Designing a nanobody against bacterial ATP synthase subunit delta

The starting design is a 123-residue nanobody that sets its three binding loops, CDR1 to CDR3, against a mostly helical face of bacterial ATP synthase subunit delta. Nothing here was measured in an experiment: structures and binding effects alike are computational predictions.

Target sequence: MKITKQARRHAKRLFQACLVNGLPDEQKMRATVSAVAERQPRGYLAILTHFQRLARLELARRKATIESAAPLSAAVREALQAHLVRRHGEGLRFEFLPNPSLIGGLRIQVGSNVYDGSLRARLRELEEKLAR

Starting nanobody: QVQLQESGGGLVQAGGSLRVSCAASGRNSDFLFVAWFRQAPGKEREFLAAMLVLGVAIYGDSVRGRFTISRDYAKNSVDLQLDGLRPEDTAVYYCAAPRGDGSFRNPDGYAYWGQGTQVTVSS

Numbering is sequential along each chain, not an antibody scheme. In CDR1, Asp30 forms a salt bridge with target Arg56, and Phe31 lies against target Gln52 and Arg56. CDR2 gathers nonpolar side chains around target Val33, while Phe104 of CDR3 rests on target Ala37 and Tyr44. Each mutant is built from and compared with the working design, the best so far.

The first mutant is L54E/D101W/G102W. Binder Leu54 nestles against target Met29, Val33 and Phe51, Asp101 grazes target Leu45, and the Gly102 backbone hydrogen-bonds to target Tyr44. The nanobody is now predicted to bind less readily. No reliable pose emerges, but burying a charge among nonpolar residues is a plausible cost, as is crowding from two tryptophans.

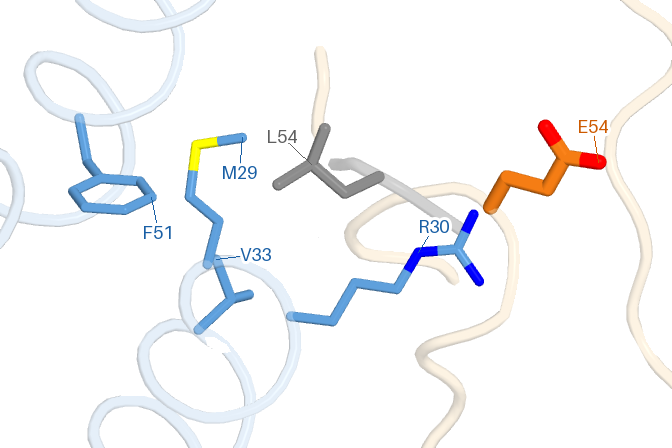
L54E laid onto the earlier pose, with the old side chain gray, the new one orange, and target Met29, Arg30, Val33 and Phe51 blue. Throughout, dashed lines are the polar contacts of just the one model drawn; the discussion ignores those that don't recur across predictions.

V53T/L54D/G102I revisits two of those positions and adds binder Val53, which contacts target Val33 and Gln52. The modelled complex is less stable, and its geometry is uncertain. Threonine and aspartate may make CDR2 too polar for this patch, though the lost glycine could also matter.

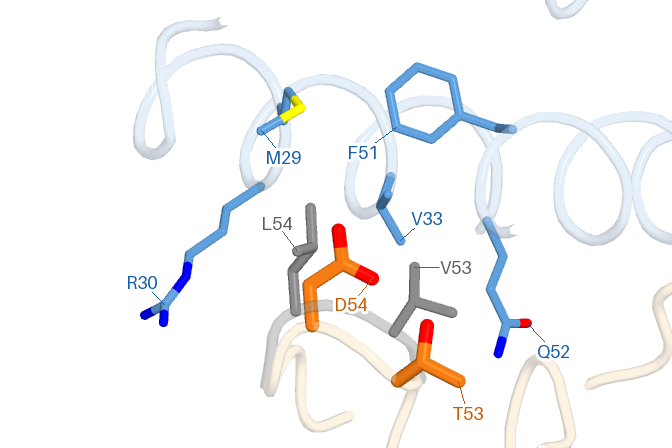
L54D and V53T laid onto the earlier pose, near target Met29, Val33, Phe51 and Gln52.

L52G/I58G removes two binder side chains that brush target Ala37, with Leu52 also just reaching target Val33. This mutant is predicted to bind more weakly than the working design. It cannot be placed with confidence. Glycine frees the backbone, so these residues may do more to shape CDR2 than their light contacts suggest.

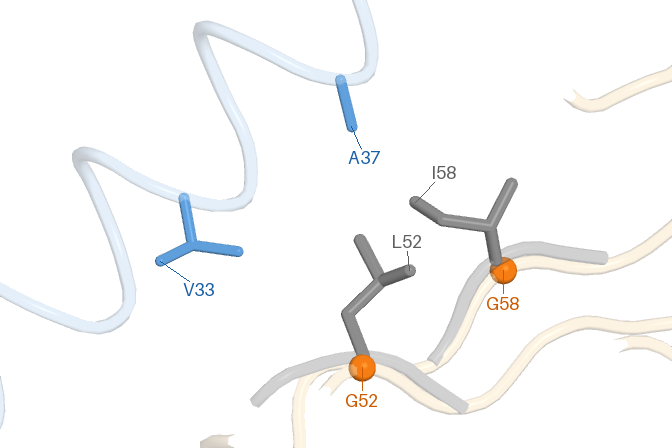
L52G and I58G laid onto the earlier pose, with target Val33 and Ala37.

G102D/R105Y replaces the glycine bonded to target Tyr44 and an arginine with no lasting target contact. The computed grip stays about as it was, and the working design is retained. Without a trustworthy pose, there are no contacts to explain this tolerance.

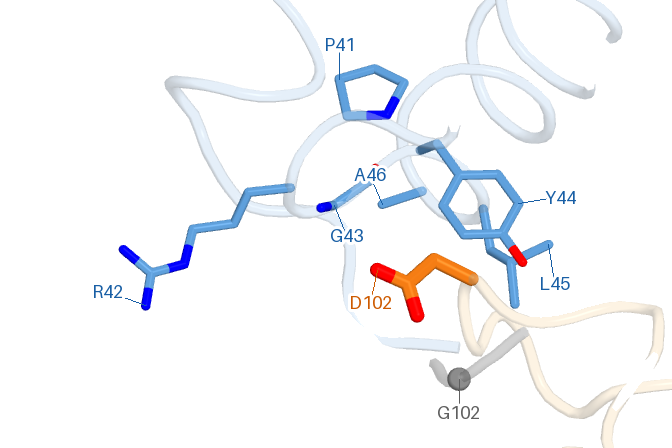
G102D laid onto the earlier pose, beside target Pro41 through Ala46.

In F33S/V56E/D101Y, binder Phe33 starts against target Leu45, which Asp101 also skims, and Val56 lies across target Arg30, Val33 and Ser34. Predicted binding suffers. The new arrangement is unclear, but trading two nonpolar side chains for polar ones probably sacrifices packing.

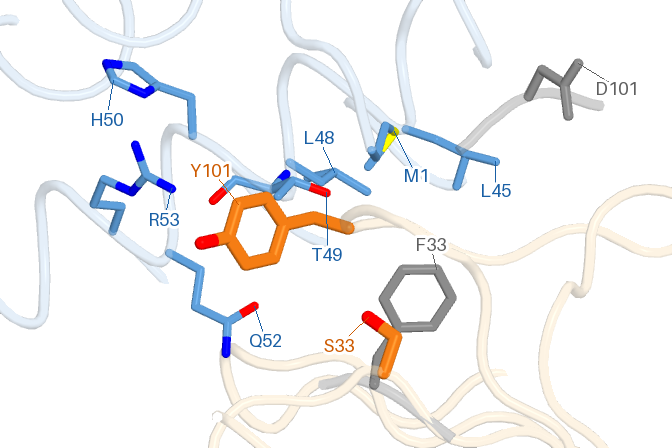
D101Y and F33S laid onto the earlier pose, near target Leu45, Leu48 and Thr49.

L52E/I58L returns to the two binder residues that lightly meet target Ala37. By prediction, this mutant may well bind less tightly than the working design. No dependable pose results. The charge introduced beside target Val33 and Ala37 seems a likelier cause than the conservative leucine.

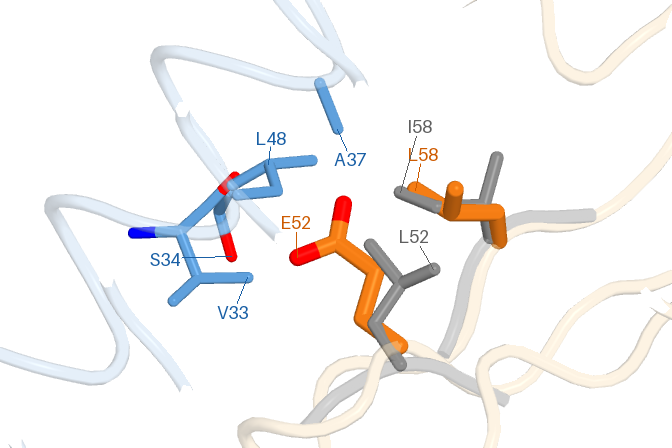
L52E and I58L laid onto the earlier pose, with target Val33, Ser34, Ala37 and Leu48.

V53T/L54I alters the binder pair covering target Met29, Val33, Phe51 and Gln52. The nanobody is expected to bind less readily, and its placement is unresolved. Both changes roughly preserve size, so the added hydroxyl or the shifted branch may be responsible. The starting sequence remains the working design.

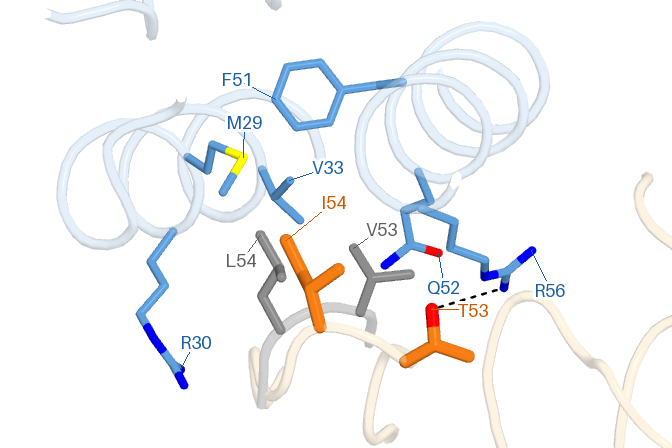
L54I and V53T with target Met29, Val33, Phe51 and Gln52.

N28D/I58L changes binder Asn28, which has no steady partner on the target, and Ile58, at the edge of target Ala37. The predicted complex is more stable, and both changes carry forward. Asp28 still finds no partner, Leu58 only grazes the same alanine, and Leu54 loses its packing against target Met29. The contacts do not explain the gain.

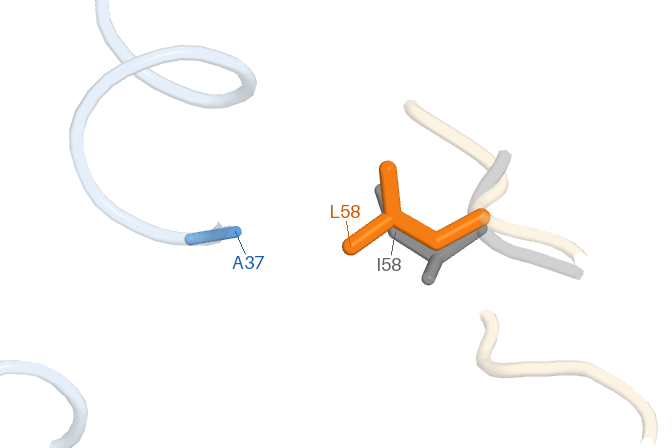
I58L beside target Ala37.

L58I/G102D/F104I restores isoleucine near target Ala37 and replaces two binder residues whose backbones bond to target Tyr44. Phe104 also presses against target Ala37, Gln40 and Tyr44. This mutant is computed to bind more weakly than the working design. Ile104 keeps its backbone bond and meets target Tyr44 and Leu45, but Asp102 loses its bond and merely skims target Gln40 and Tyr44. That loss may contribute, although an earlier mutant tolerated G102D.

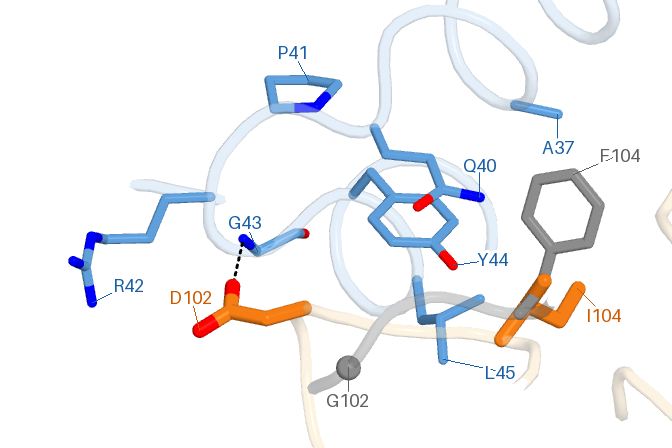
F104I and G102D with target Ala37, Gln40, Tyr44 and Leu45.

Next is G55P/D101R/S103I. Binder Gly55 just reaches target Arg30, Asp101 rests on target Gly43, and Ser103 hydrogen-bonds to target Gln40. The predicted grip loosens greatly, leaving no credible pose. Any of the three could contribute: proline restricts the backbone, arginine brings positive charge near target Arg42, and isoleucine lacks serine's hydroxyl.

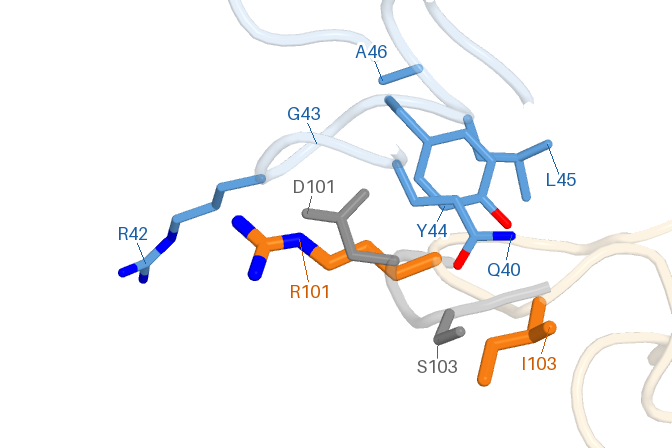
D101R and S103I with target Gln40, Arg42, Gly43 and Tyr44.

F104I now comes alone, replacing the ring that sits on target Ala37, Gln40 and Tyr44. Modelled binding improves, and the change joins the working design. Ile104 meets the same three residues, with its backbone bond moving from Tyr44 to Gln40. Binder Asp101 gains packing against target Tyr44, and the Leu54 backbone bonds to target Gln52. A smaller nonpolar side chain may let the loop settle better. The setback with L58I/G102D/F104I therefore probably involved its other changes.

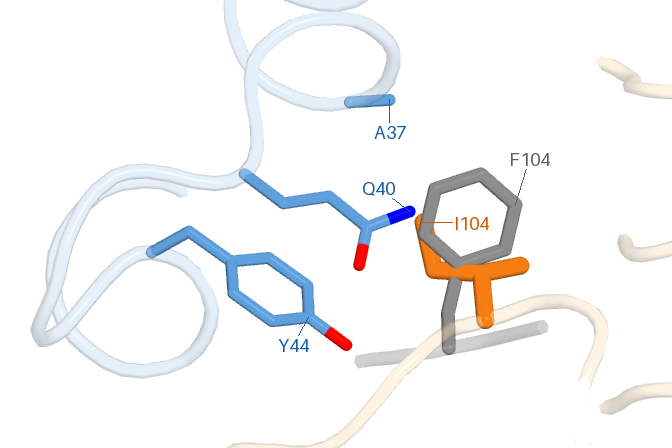
F104I with target Ala37, Gln40 and Tyr44.

L32I/F33V/V53I spans two loops. Binder Leu32 has no consistent contact, Phe33 covers target Leu45 and Leu48, and Val53 meets target Val33, Leu48 and Gln52. The prediction is that this mutant may well bind more tightly, and it becomes the working design. Ile32 now reaches target Leu48 and Thr49, binder Val33 only brushes target Leu45, and Ile53 keeps its predecessor's partners. Binder Leu54 regains target Met29 but gives up its bond to Gln52. The nonpolar surfaces perhaps fit better around target Leu48, though no single change can take the credit.

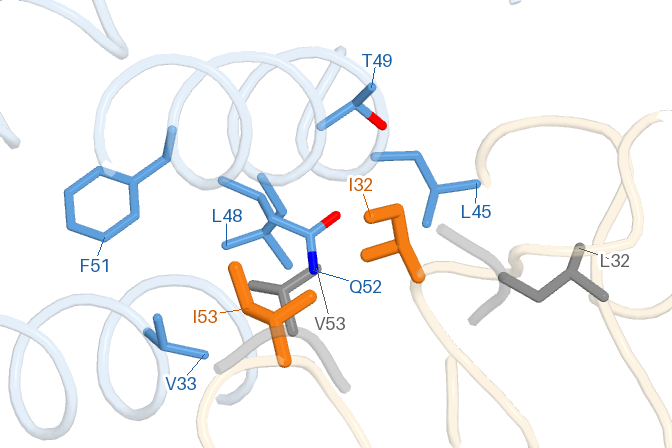
V53I and L32I with target Val33, Leu48, Thr49 and Gln52.

I32L/I104N replaces two binder isoleucines, one on target Leu48 and Thr49, the other on target Ala37, Gln40 and Tyr44. The nanobody is predicted to bind far less readily. Leu32 keeps only target Thr49, while Asn104 exchanges packing for hydrogen bonds to target Gln40 and the Ala37 backbone. Binder Asp30 loses its salt bridge, and Asp101 its bond to the target Leu45 backbone. New hydrogen bonds largely replace bonds to water, so they probably cannot repay the lost packing.

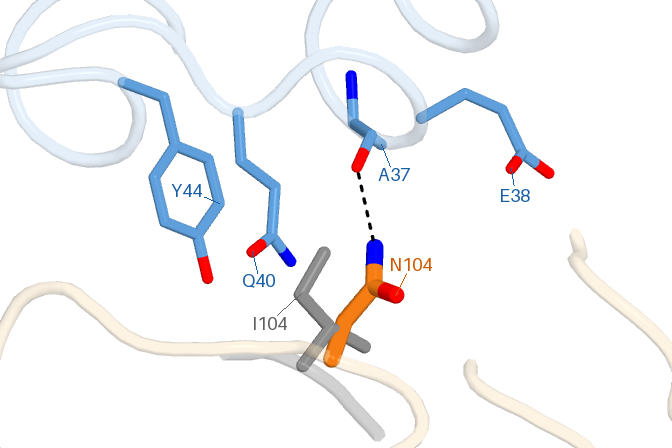
I104N with target Ala37, Glu38, Gln40 and Tyr44.

In I32E/L52M/R99F, binder Ile32 starts on target Leu48 and Thr49, Leu52 on target Ala37, and Arg99 in faint contact with target Met1. The computed complex is less stable. Glu32 hydrogen-bonds to target Thr49 but leaves Leu48, Met52 stays on the alanine, and Phe99 makes no lasting contact. Binder Asp101 loses its packing on target Tyr44 and its bond to Leu45. Once more, a polar contact may be a poor substitute for a nonpolar one.

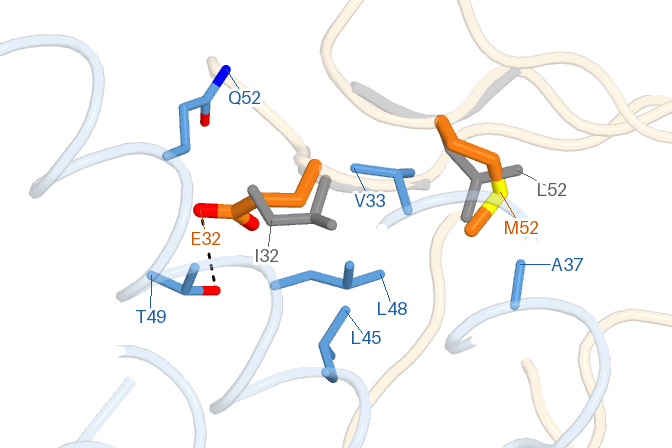
I32E and L52M with target Ala37, Leu48 and Thr49.

G100P replaces a binder glycine that grazes target Leu45. This mutant is predicted to bind about as strongly as the working design and is not adopted. Pro100 touches the leucine just as lightly. Elsewhere, added packing on target Val33, Arg42 and Leu45 may offset the loss of the binder's Asp30 salt bridge and some Asp101 contacts.

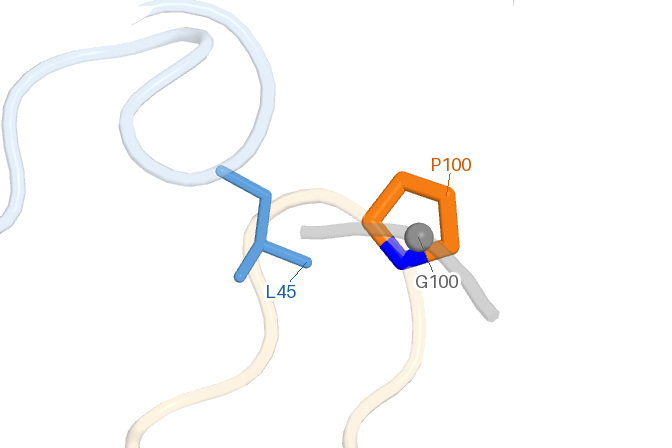
G100P beside target Leu45.

I53V/I104A shortens the binder side chain on target Val33, Leu48 and Gln52, and the one on target Ala37, Gln40 and Tyr44. The modelled grip is much looser. Val53 no longer reaches target Leu48, and Ala104 offers only a backbone bond to target Tyr44. Binder Asp101 again loses its Tyr44 packing and Leu45 bond with the target. Since valine served in earlier working designs, the alanine is the likelier main cause.

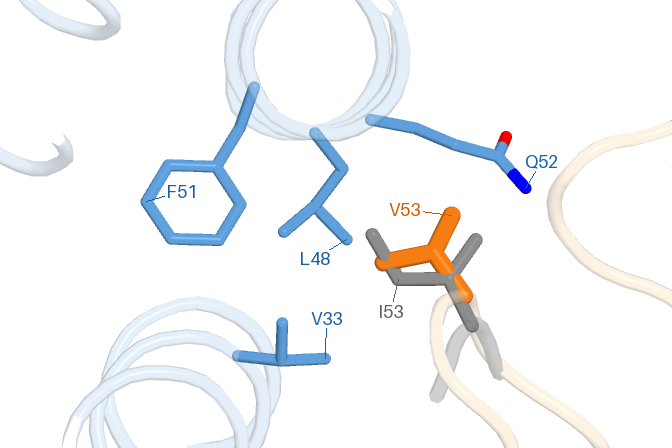
I53V with target Val33, Leu48, Phe51 and Gln52.

V56H/L58Y/P98D changes binder Val56, which lies on target Arg30, Val33 and Ser34, Leu58, which skims target Ala37 and Glu38, and Pro98, which rests on target Leu45. Predicted binding suffers badly, and no pose is reliable. The two rings may crowd the helix, while aspartate would put charge against a leucine.

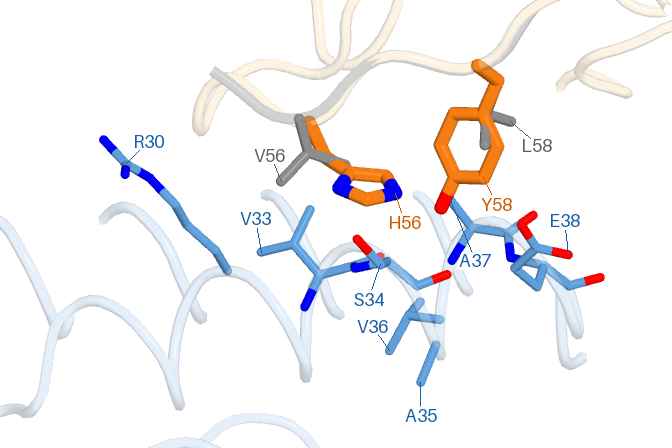
V56H and L58Y laid onto the earlier pose, near target Arg30, Val33, Ser34, Ala37 and Glu38.

The best design overall carries N28D/L32I/F33V/V53I/I58L/F104I. It is predicted to bind far better than the start, with moderate confidence in its modelled interface.

Final nanobody: QVQLQESGGGLVQAGGSLRVSCAASGRDSDFIVVAWFRQAPGKEREFLAAMLILGVALYGDSVRGRFTISRDYAKNSVDLQLDGLRPEDTAVYYCAAPRGDGSIRNPDGYAYWGQGTQVTVSS

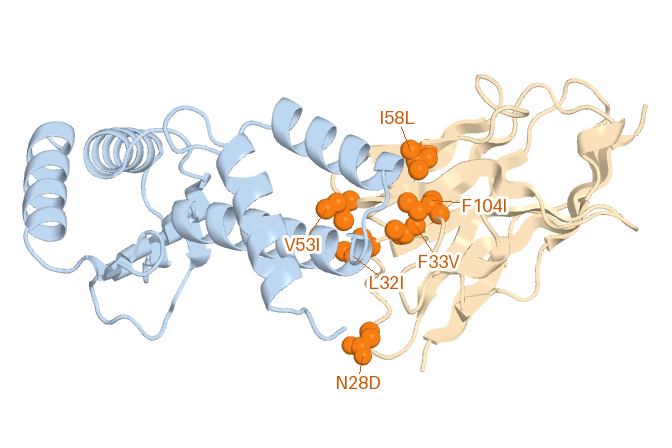
The final complex, with the target pale blue, the binder pale orange, and side chains that differ from the start as orange spheres.

Against this target, the predictions favor medium-sized, branched, nonpolar side chains. Binder Ile32 and Ile53 cover target Leu48, Leu54 meets target Met29 and Phe51, Val56 joins Ile53 on target Val33, and Leu52 and Ile104 share target Ala37, with Ile104 extending to target Gln40 and Tyr44. Binder Pro98 rests on target Leu45. Polar contacts complete the interface: binder Asp101 bonds to the target backbone from Gly43 to Leu45, the Gly102 backbone bonds to target Tyr44, and Asp30 pairs with target Arg56.

The predictions disfavor charged or polar residues at the packing positions, stripping positions 52, 58 or 104 down to glycine or alanine, and bulky replacements for Asp101. Isoleucine over phenylalanine at 104 is the only preference isolated by a single change, so the others remain inferences from changes made together.